Q: Which surface of the target does this binder cover?

A: It covers a patch of strands and adjoining loops on NusG, a transcription antitermination factor from Bacteroidota. The 66-residue minibinder meets it mainly through its third strand and second helix. All structures and binding effects described here are calculated, with nothing measured.

Q: The target sequence is: MTTHEGENKSWYAIYVKSRCEKKAWQKLTDKGIECYLPLHEKVRQWSDRKKKVTIPLLPGYLFVHIHPHEMNCTLQTDHVLCFITTAGKASVIRDEEIQTLKRILAPEELTIGLSAEAVAPGQQVEVIAGPLRGMQGELIQLKGKKVVGVHIRQIPYTITVDIPLAHLIVIPNQ

The binder's starting sequence is: MKYPWYIIVFKGKKVKMFALESKEETEKKAELLKKEGYFEIYSEKAESEKDMKKAKEIFEELKKNQ

Folding the sequences together gives this model.
């Protein structure tokens, strides 16, 4: 977790040029701008061997933790297109959403997916065992399989995590 | 109107861009598109030709990030 003394930094989502997520991350980091690029590992089959690659979980998206006065510097960075905005204002991403995403991606054994399609509302659940114990999410149905979905506001994807049903309890909707 | 309000939204592979005359029209359009399941990614008034070019670039790049 990164902290900054005496300053009002917030997390914002930015959109970057296609297939330039890692390059944009590097350029921002070189400027001293705190940023987070969610990556996940995939195994690629290549002839008679398997190769592990790390790729952006959220294509085109990167997160920056900045003061408002750093917005212009962020926008002037190569490959950066825009902040994600609503009604002309950059949307702040909650710290909890960023931390949840980091937790989901930290264990290498978890099966992580991404859905760009609308998903019917499901039951609210809490994880009671395993590496994501304490995490809350929504139990949803995808392709005949129940998975836990996590959503970040202003990001048009549902992040899915395969968690055994025995590790979940239903919690009240509030 | 020389410099419009742009709104860019998407739903899966479908990306739409609108140029509107006012903030109120943009907000009304955004609400309709939200009810159809679209996510708003960009909403700004253009104040120069550079802004118009940038909005069009964002639209094209969003179409590529499928």
């Amino acid at each position: 977790m990164t902290t900054h003394e005496g300053e009002n930094k917030s997390w914002y989502a930015i959109y970057v040029k296609s297939r330039c997520e890692k390059k944009a991350w590097q350029k921002l980091t070189d400027k001293g701008i705190e940023c987070y690029l969610p990556l996940h590992e995939k195994v690629r089959q290549w002839s008679d061997r398997k190769k592990k690659v790390t790729i952006p979980l959220l294509p085109g998206y990167l997160f920056v933790h900045i003061h408002p006065h750093e917005m212009n510097c962020t926008l002037q960075t190569d490959h950066v297109l825009c902040f994600i905005t609503t009604a002309g204002k950059a949307s702040v991403i909650r710290d909890e959403e960023i931390q949840t995403l980091k937790r989901i991606l930290a264990p290498e054994e978890l099966t992580i997916g991404l859905s760009a399609e609308a998903v019917a509302p499901g039951q609210q659940v809490e994880v009671i065992a395993g590496p994501l114990r304490g995490m809350q999410g929504e139990l949803i149905q995808l392709k005949g399989k129940k998975v836990v979905g996590v959503h970040i506001r202003q990001i048009p994807y549902t992040i899915t995590v395969d968690i055994p049903l025995a590790h979940l309890i239903v919690i009240p909707n509030q | 109107m020389k410099y419009p309000w742009y709104i860019i939204v998407f739903k899966g592979k479908k990306v739409k861009m609108f140029a509107l005359e006012s903030k109120e029209e943009t907000e009304k359009k955004a609400e309709l598109l939200k009810k159809e399941g679209y996510f708003e990614i960009y909403s700004e008034k253009a104040e120069s030709e550079k802004d118009m070019k940038k909005a069009k670039e964002i639209f094209e790049e969003l179409k590529k990030n499928q």

Each variant mutates the template, meaning the best binder so far. What do p.Lys23Ile and p.Glu40Arg do together?

A: Computed binding is about level, so the template stays. Binder position 23 only grazes target Ala87 either way. On the third strand, Glu40 lies against target Thr86 and hydrogen-bonds to the Ala87 backbone, whereas arginine merely brushes that loop.

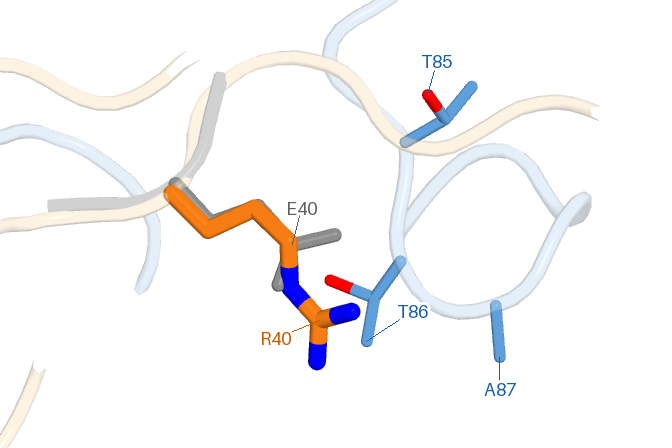
Mutation p.Glu40Arg, with the old side chain gray, the new one orange, and target Thr85, Thr86 and Ala87 blue. The close-ups each come from a single predicted structure, whose polar contacts are dashed; only those that persist from model to model count as bonds in the text.

Q: What about p.Glu40Tyr with p.Lys54Ile?

A: This variant underperforms in silico and is dropped. It replaces residues that hydrogen-bond to the target backbone at Ala87 and Leu81, respectively. No reliable placement emerges, and neither mutation can be singled out.

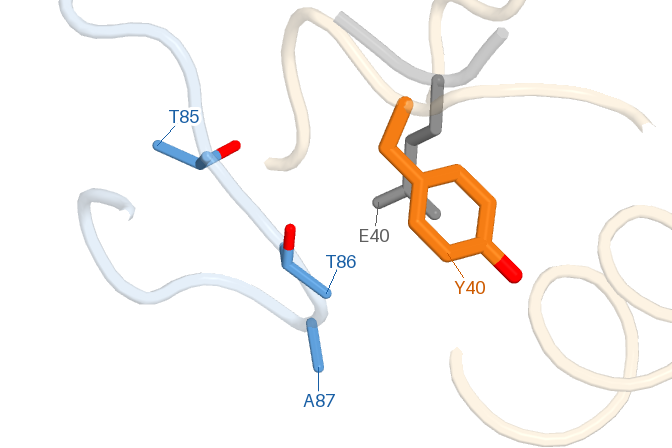
Mutation p.Glu40Tyr beside target Thr85, Thr86 and Ala87.

Q: How does p.Phe39Ile fare?

A: It is predicted to be tolerated, but is not kept. The ring on the binder's third strand rests on target Ile155 and Pro156; the smaller isoleucine touches target Gln154 instead, perhaps an even trade.

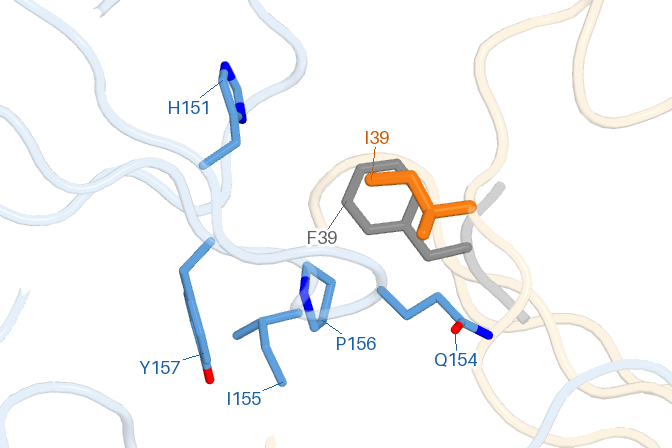
Mutation p.Phe39Ile near target Gln154, Ile155 and Pro156.

Q: And p.Glu40Ala with p.Glu61Asp?

A: The calculation shows no clear preference, leaving the template unchanged. Alanine loses the hydrogen bond to target Ala87, while Asp61, on the binder's second helix, gains bonds to the side chains of target Tyr15 and Ser18. Loss and gain may cancel.

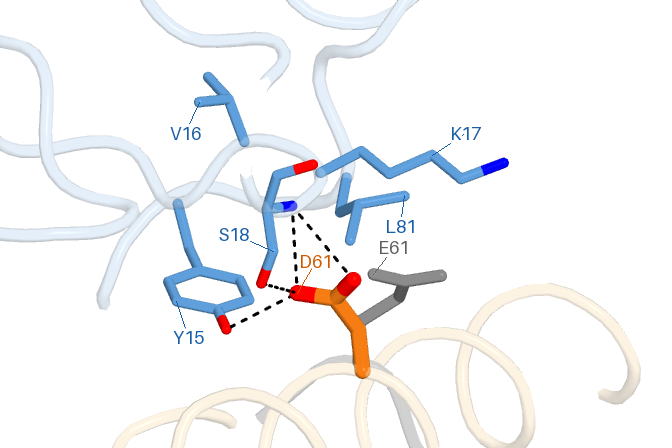
Mutation p.Glu61Asp among target Tyr15, Lys17, Ser18 and Leu81.

Q: What happens with p.Ile41Tyr and p.Lys54Glu?

A: Computed binding hardly moves, and neither is kept. The binder sits differently, however: position 41 switches its backbone hydrogen bond from target Thr85 to Ser18, and position 54 leaves target Leu81 for a salt bridge with Arg19. This says little about tyrosine in the original arrangement.

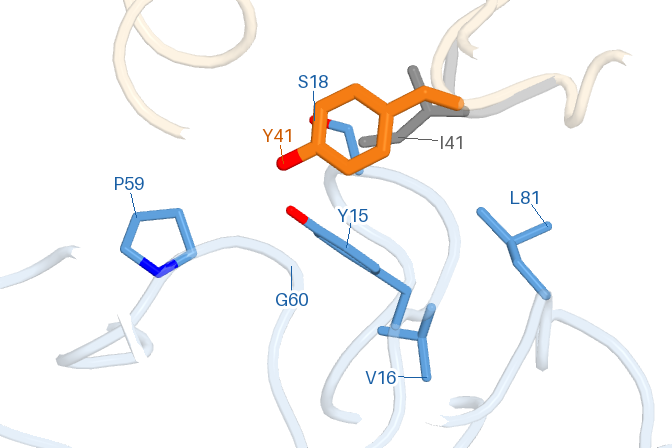
Mutation p.Ile41Tyr, with the old binder overlaid on the new pose, near target Ser18 and Gly60.

Q: What does p.Glu57Tyr do?

A: It is neutral in silico and is set aside. Glu57, on the binder's second helix, forms a salt bridge with target Lys17 and touches Leu81. Tyrosine hydrogen-bonds to that lysine, suggesting the charge pair is dispensable.

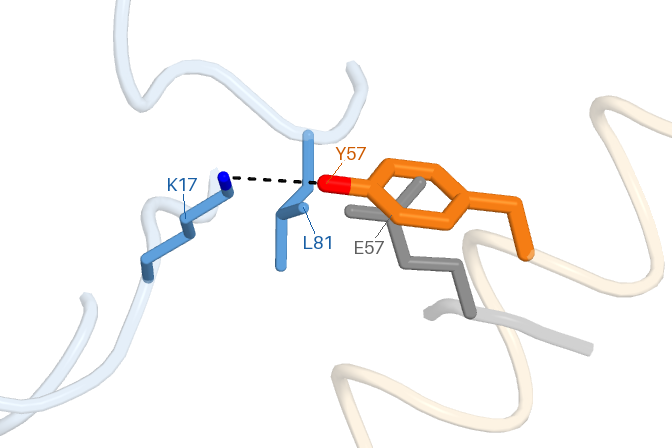
Mutation p.Glu57Tyr beside target Lys17 and Leu81.

Q: And p.Glu61Asp alone?

A: Computed binding goes up, and this becomes the template. Aspartate keeps glutamate's contacts with target Lys17, Leu81 and the Ser18 backbone, while also hydrogen-bonding to Tyr15 and nestling against Tyr15 and Ser18. The shorter side chain apparently positions its carboxylate better. Binder Glu40 also gains hydrogen bonds to target Thr85 and Gly88, and the alanine there probably masked the benefit earlier.

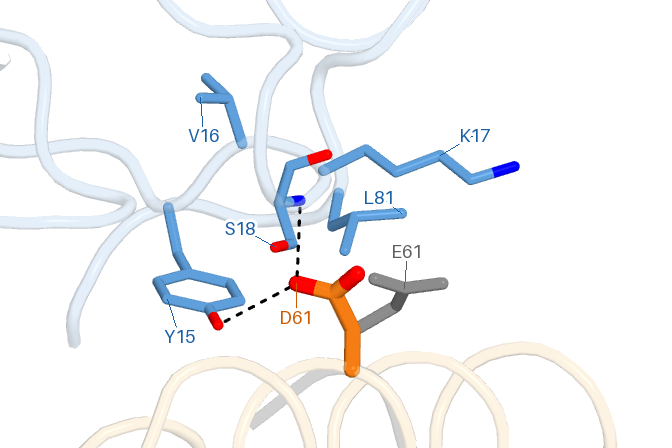
Mutation p.Glu61Asp with target Tyr15, Lys17, Ser18 and Leu81.

Q: What about p.Glu40Ser with p.Glu57Trp?

A: The pair is strongly disfavored by the calculation and discarded. Tryptophan preserves the contact with target Leu81, but serine loses glutamate's hold on the target loop from Thr85 to Gly88. Its short reach is the likelier cause, though neither mutation is isolated.

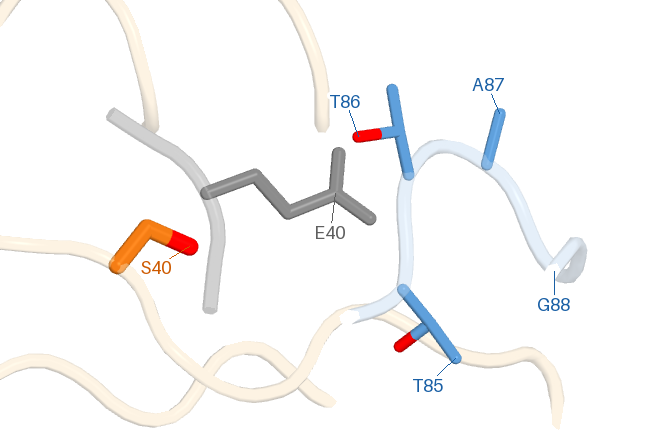
Mutation p.Glu40Ser by target Thr85 through Gly88.

Q: How does p.Ile41Pro fare?

A: Computed binding goes down sharply, so isoleucine stays. Binder Ile41 touches target Ile84 and pairs its backbone with Thr85; the variant has no dependable placement. Proline lacks an amide hydrogen and distorts strands, which plausibly breaks the pairing.

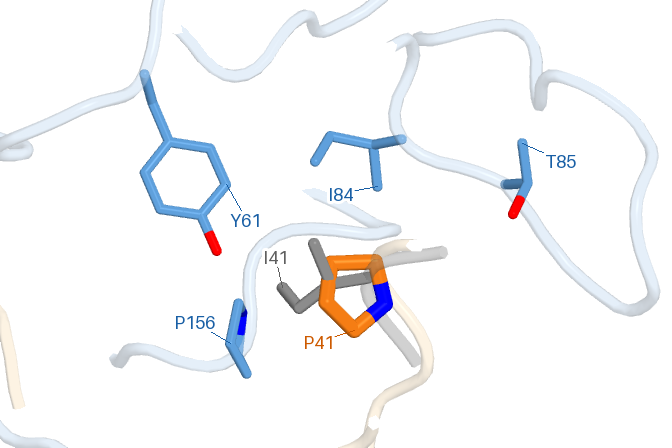
Mutation p.Ile41Pro near target Tyr61, Ile84 and Thr85.

Q: And p.Glu27Leu?

A: It outperforms the template in silico and is carried forward. Glutamate, on the binder's first helix, makes no lasting target contact, whereas leucine reaches target Ala87. A nonpolar side chain likely suits that alanine's methyl group.

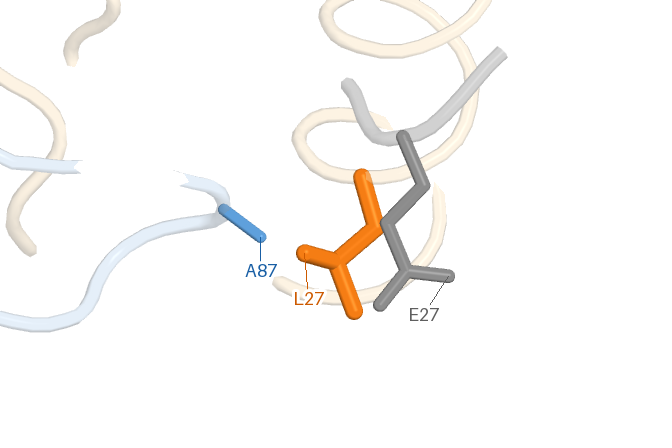
Mutation p.Glu27Leu beside target Ala87.

Q: What do p.Glu40Ile and p.Asp61Glu do?

A: Together they are predicted to be damaging, and neither is kept. Isoleucine cannot make glutamate's side-chain hydrogen bonds to the target loop, and binder Glu61 loses target Tyr15 and Ser18. Either loss could contribute.

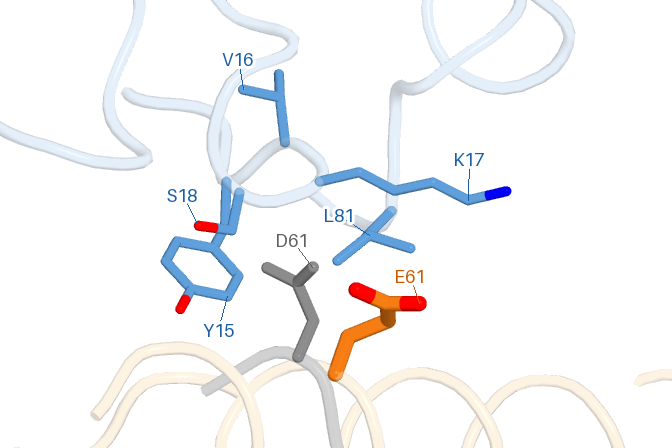
Mutation p.Asp61Glu among target Tyr15, Lys17, Ser18 and Leu81.

Q: What about p.Phe10Leu with p.Leu27Ile?

A: Computed binding is essentially unchanged, as is the template. Leu10, on the binder's first strand, still meets target Pro156, so a ring seems unnecessary there. Binder Ile27 loses target Ala87, without an evident net cost in this combination.

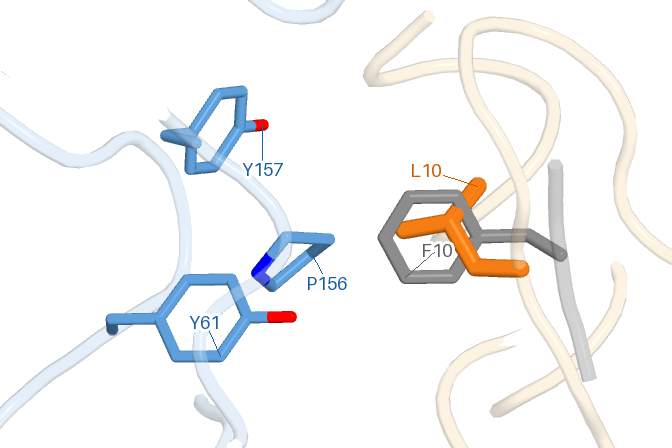
Mutation p.Phe10Leu near target Tyr61, Pro156 and Tyr157.

Q: What does p.Leu62Ala do?

A: The calculation disfavors it, so leucine remains. Both residues touch target Tyr15 from the second helix, but binder Asp61 loses its hydrogen bond to that tyrosine, and binder Leu27 loses target Ala87. Leucine's bulk may help seat the binder.

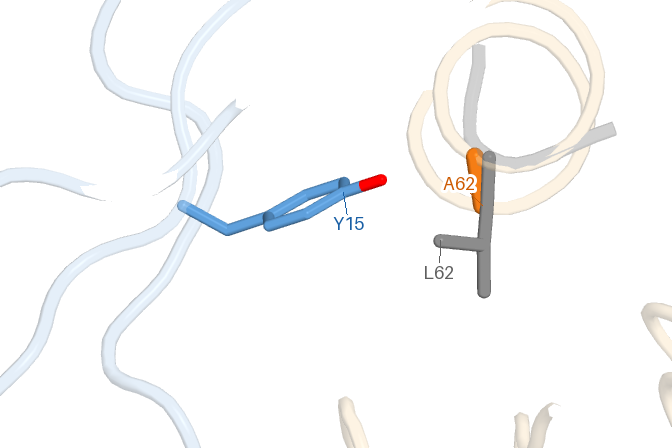
Mutation p.Leu62Ala beside target Tyr15.

Q: And p.Ile41Tyr alone?

A: It underperforms badly in silico and is rejected. The template's backbone pairing with target Thr85 gives way to an uncertain placement. The ring may be too large for this site, which would also fit the repositioning seen alongside p.Lys54Glu.

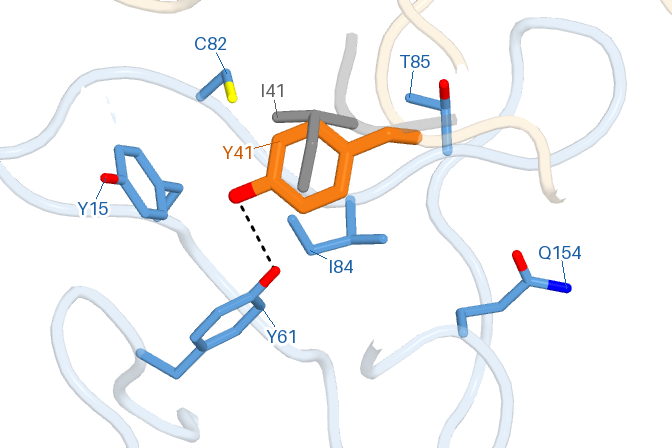
Mutation p.Ile41Tyr among target Tyr15, Tyr61, Ile84 and Thr85.

Q: How does p.Leu27Trp fare?

A: Computed binding goes down, and leucine is retained. Tryptophan fails to maintain the contact with target Ala87, as isoleucine does, so making it seems to depend on shape as well as hydrophobicity.

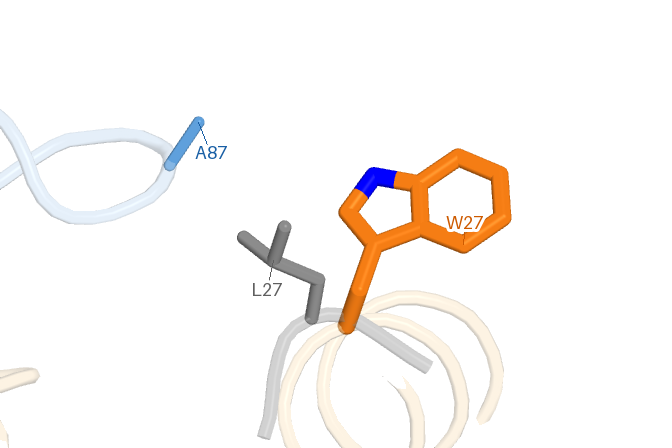
Mutation p.Leu27Trp near target Ala87.

Q: What about p.Asp61Tyr?

A: It is predicted to be severely damaging and is not adopted. Tyrosine keeps target Lys17, Leu81 and the Ser18 backbone but loses Tyr15. The binder shifts, and its Glu40 loses hydrogen bonds to target Thr85 and Ala87. Bulk here apparently disturbs the wider interface.

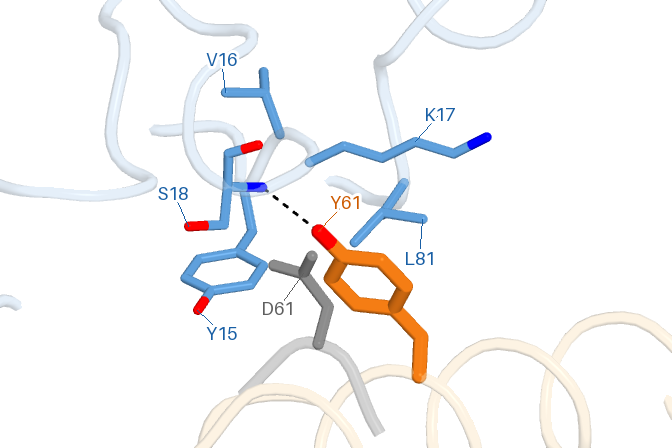
Mutation p.Asp61Tyr with target Tyr15, Lys17, Ser18 and Leu81.

Q: And p.Glu40Arg alone?

A: The calculation strongly disfavors it, so glutamate stays. No trustworthy placement is found, and a long, positive side chain probably cannot reproduce glutamate's hydrogen bonds to target Thr85, Ala87 and Gly88. Arginine's earlier tolerance may reflect the accompanying p.Lys23Ile, or Glu40 being less engaged in the starting binder.

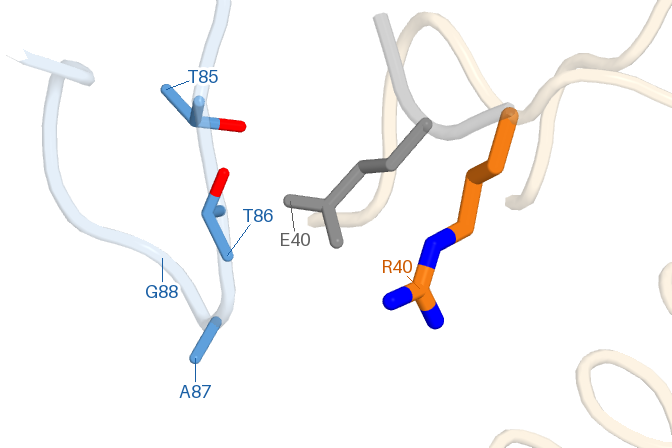
Mutation p.Glu40Arg by target Thr85 through Gly88.

Q: What happens with p.Phe10Val and p.Lys14Glu?

A: Computed binding goes up substantially, and both enter the template. Valine touches target Pro156 as phenylalanine does, while position 14, on the binder's second strand, has no stable target contact either way. Elsewhere, binder Ile41 gains target Tyr61, binder Asn65 gains target Pro59, and binder Asp61 adds a backbone hydrogen bond to target Tyr15. The mutated residues' own contacts do not explain the gain, and neither can take sole credit.

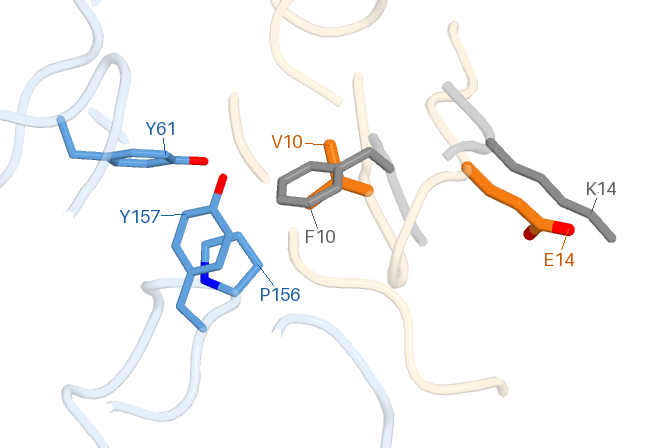
Mutations p.Phe10Val and p.Lys14Glu, with target Tyr61, Pro156 and Tyr157.

Q: What does p.Tyr42Phe do?

A: It is predicted to be tolerated, without displacing the template. Either ring on the binder's third strand lies against target Cys82, so the hydroxyl appears to add little.

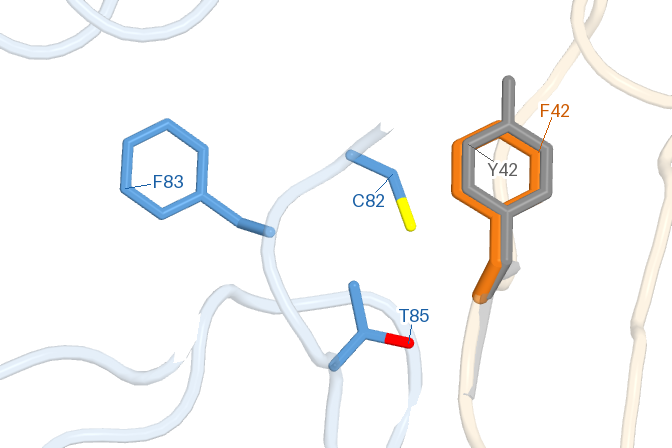
Mutation p.Tyr42Phe near target Cys82, Phe83 and Thr85.

Q: Which design comes out best overall?

A: The one carrying p.Phe10Val, p.Lys14Glu, p.Glu27Leu and p.Glu61Asp. It far outperforms the starting binder in silico, and its interface is confidently predicted. Its sequence is: MKYPWYIIVVKGKEVKMFALESKEETLKKAELLKKEGYFEIYSEKAESEKDMKKAKEIFEDLKKNQ

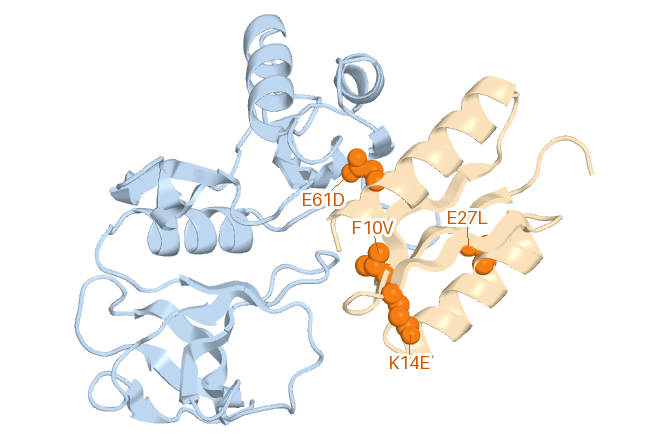
The final complex, with the target pale blue, the binder pale orange, and side chains that differ from the start as orange spheres.

Q: What does this target want from a binder?

A: The predictions favor two polar anchors. One is the third strand, whose backbone bonds to target Thr85 through Ile41 and Ser43, while its Glu40 holds the loop running to target Gly88. The other is the short Asp61 against target Tyr15 and Ser18, with binder Leu62 supplying bulk alongside.

Around these, they favor modest nonpolar contacts: binder Leu27 on target Ala87, and binder Val10 on target Pro156, whose benefit is seen only together with binder Glu14. Binder positions 39, 42 and 57 appear more forgiving, accepting isoleucine, phenylalanine and tyrosine, respectively.

They argue against replacing the binder's Glu40, putting proline or tyrosine at 41 in this arrangement, enlarging Asp61, trimming Leu62 to alanine, or placing tryptophan at 27.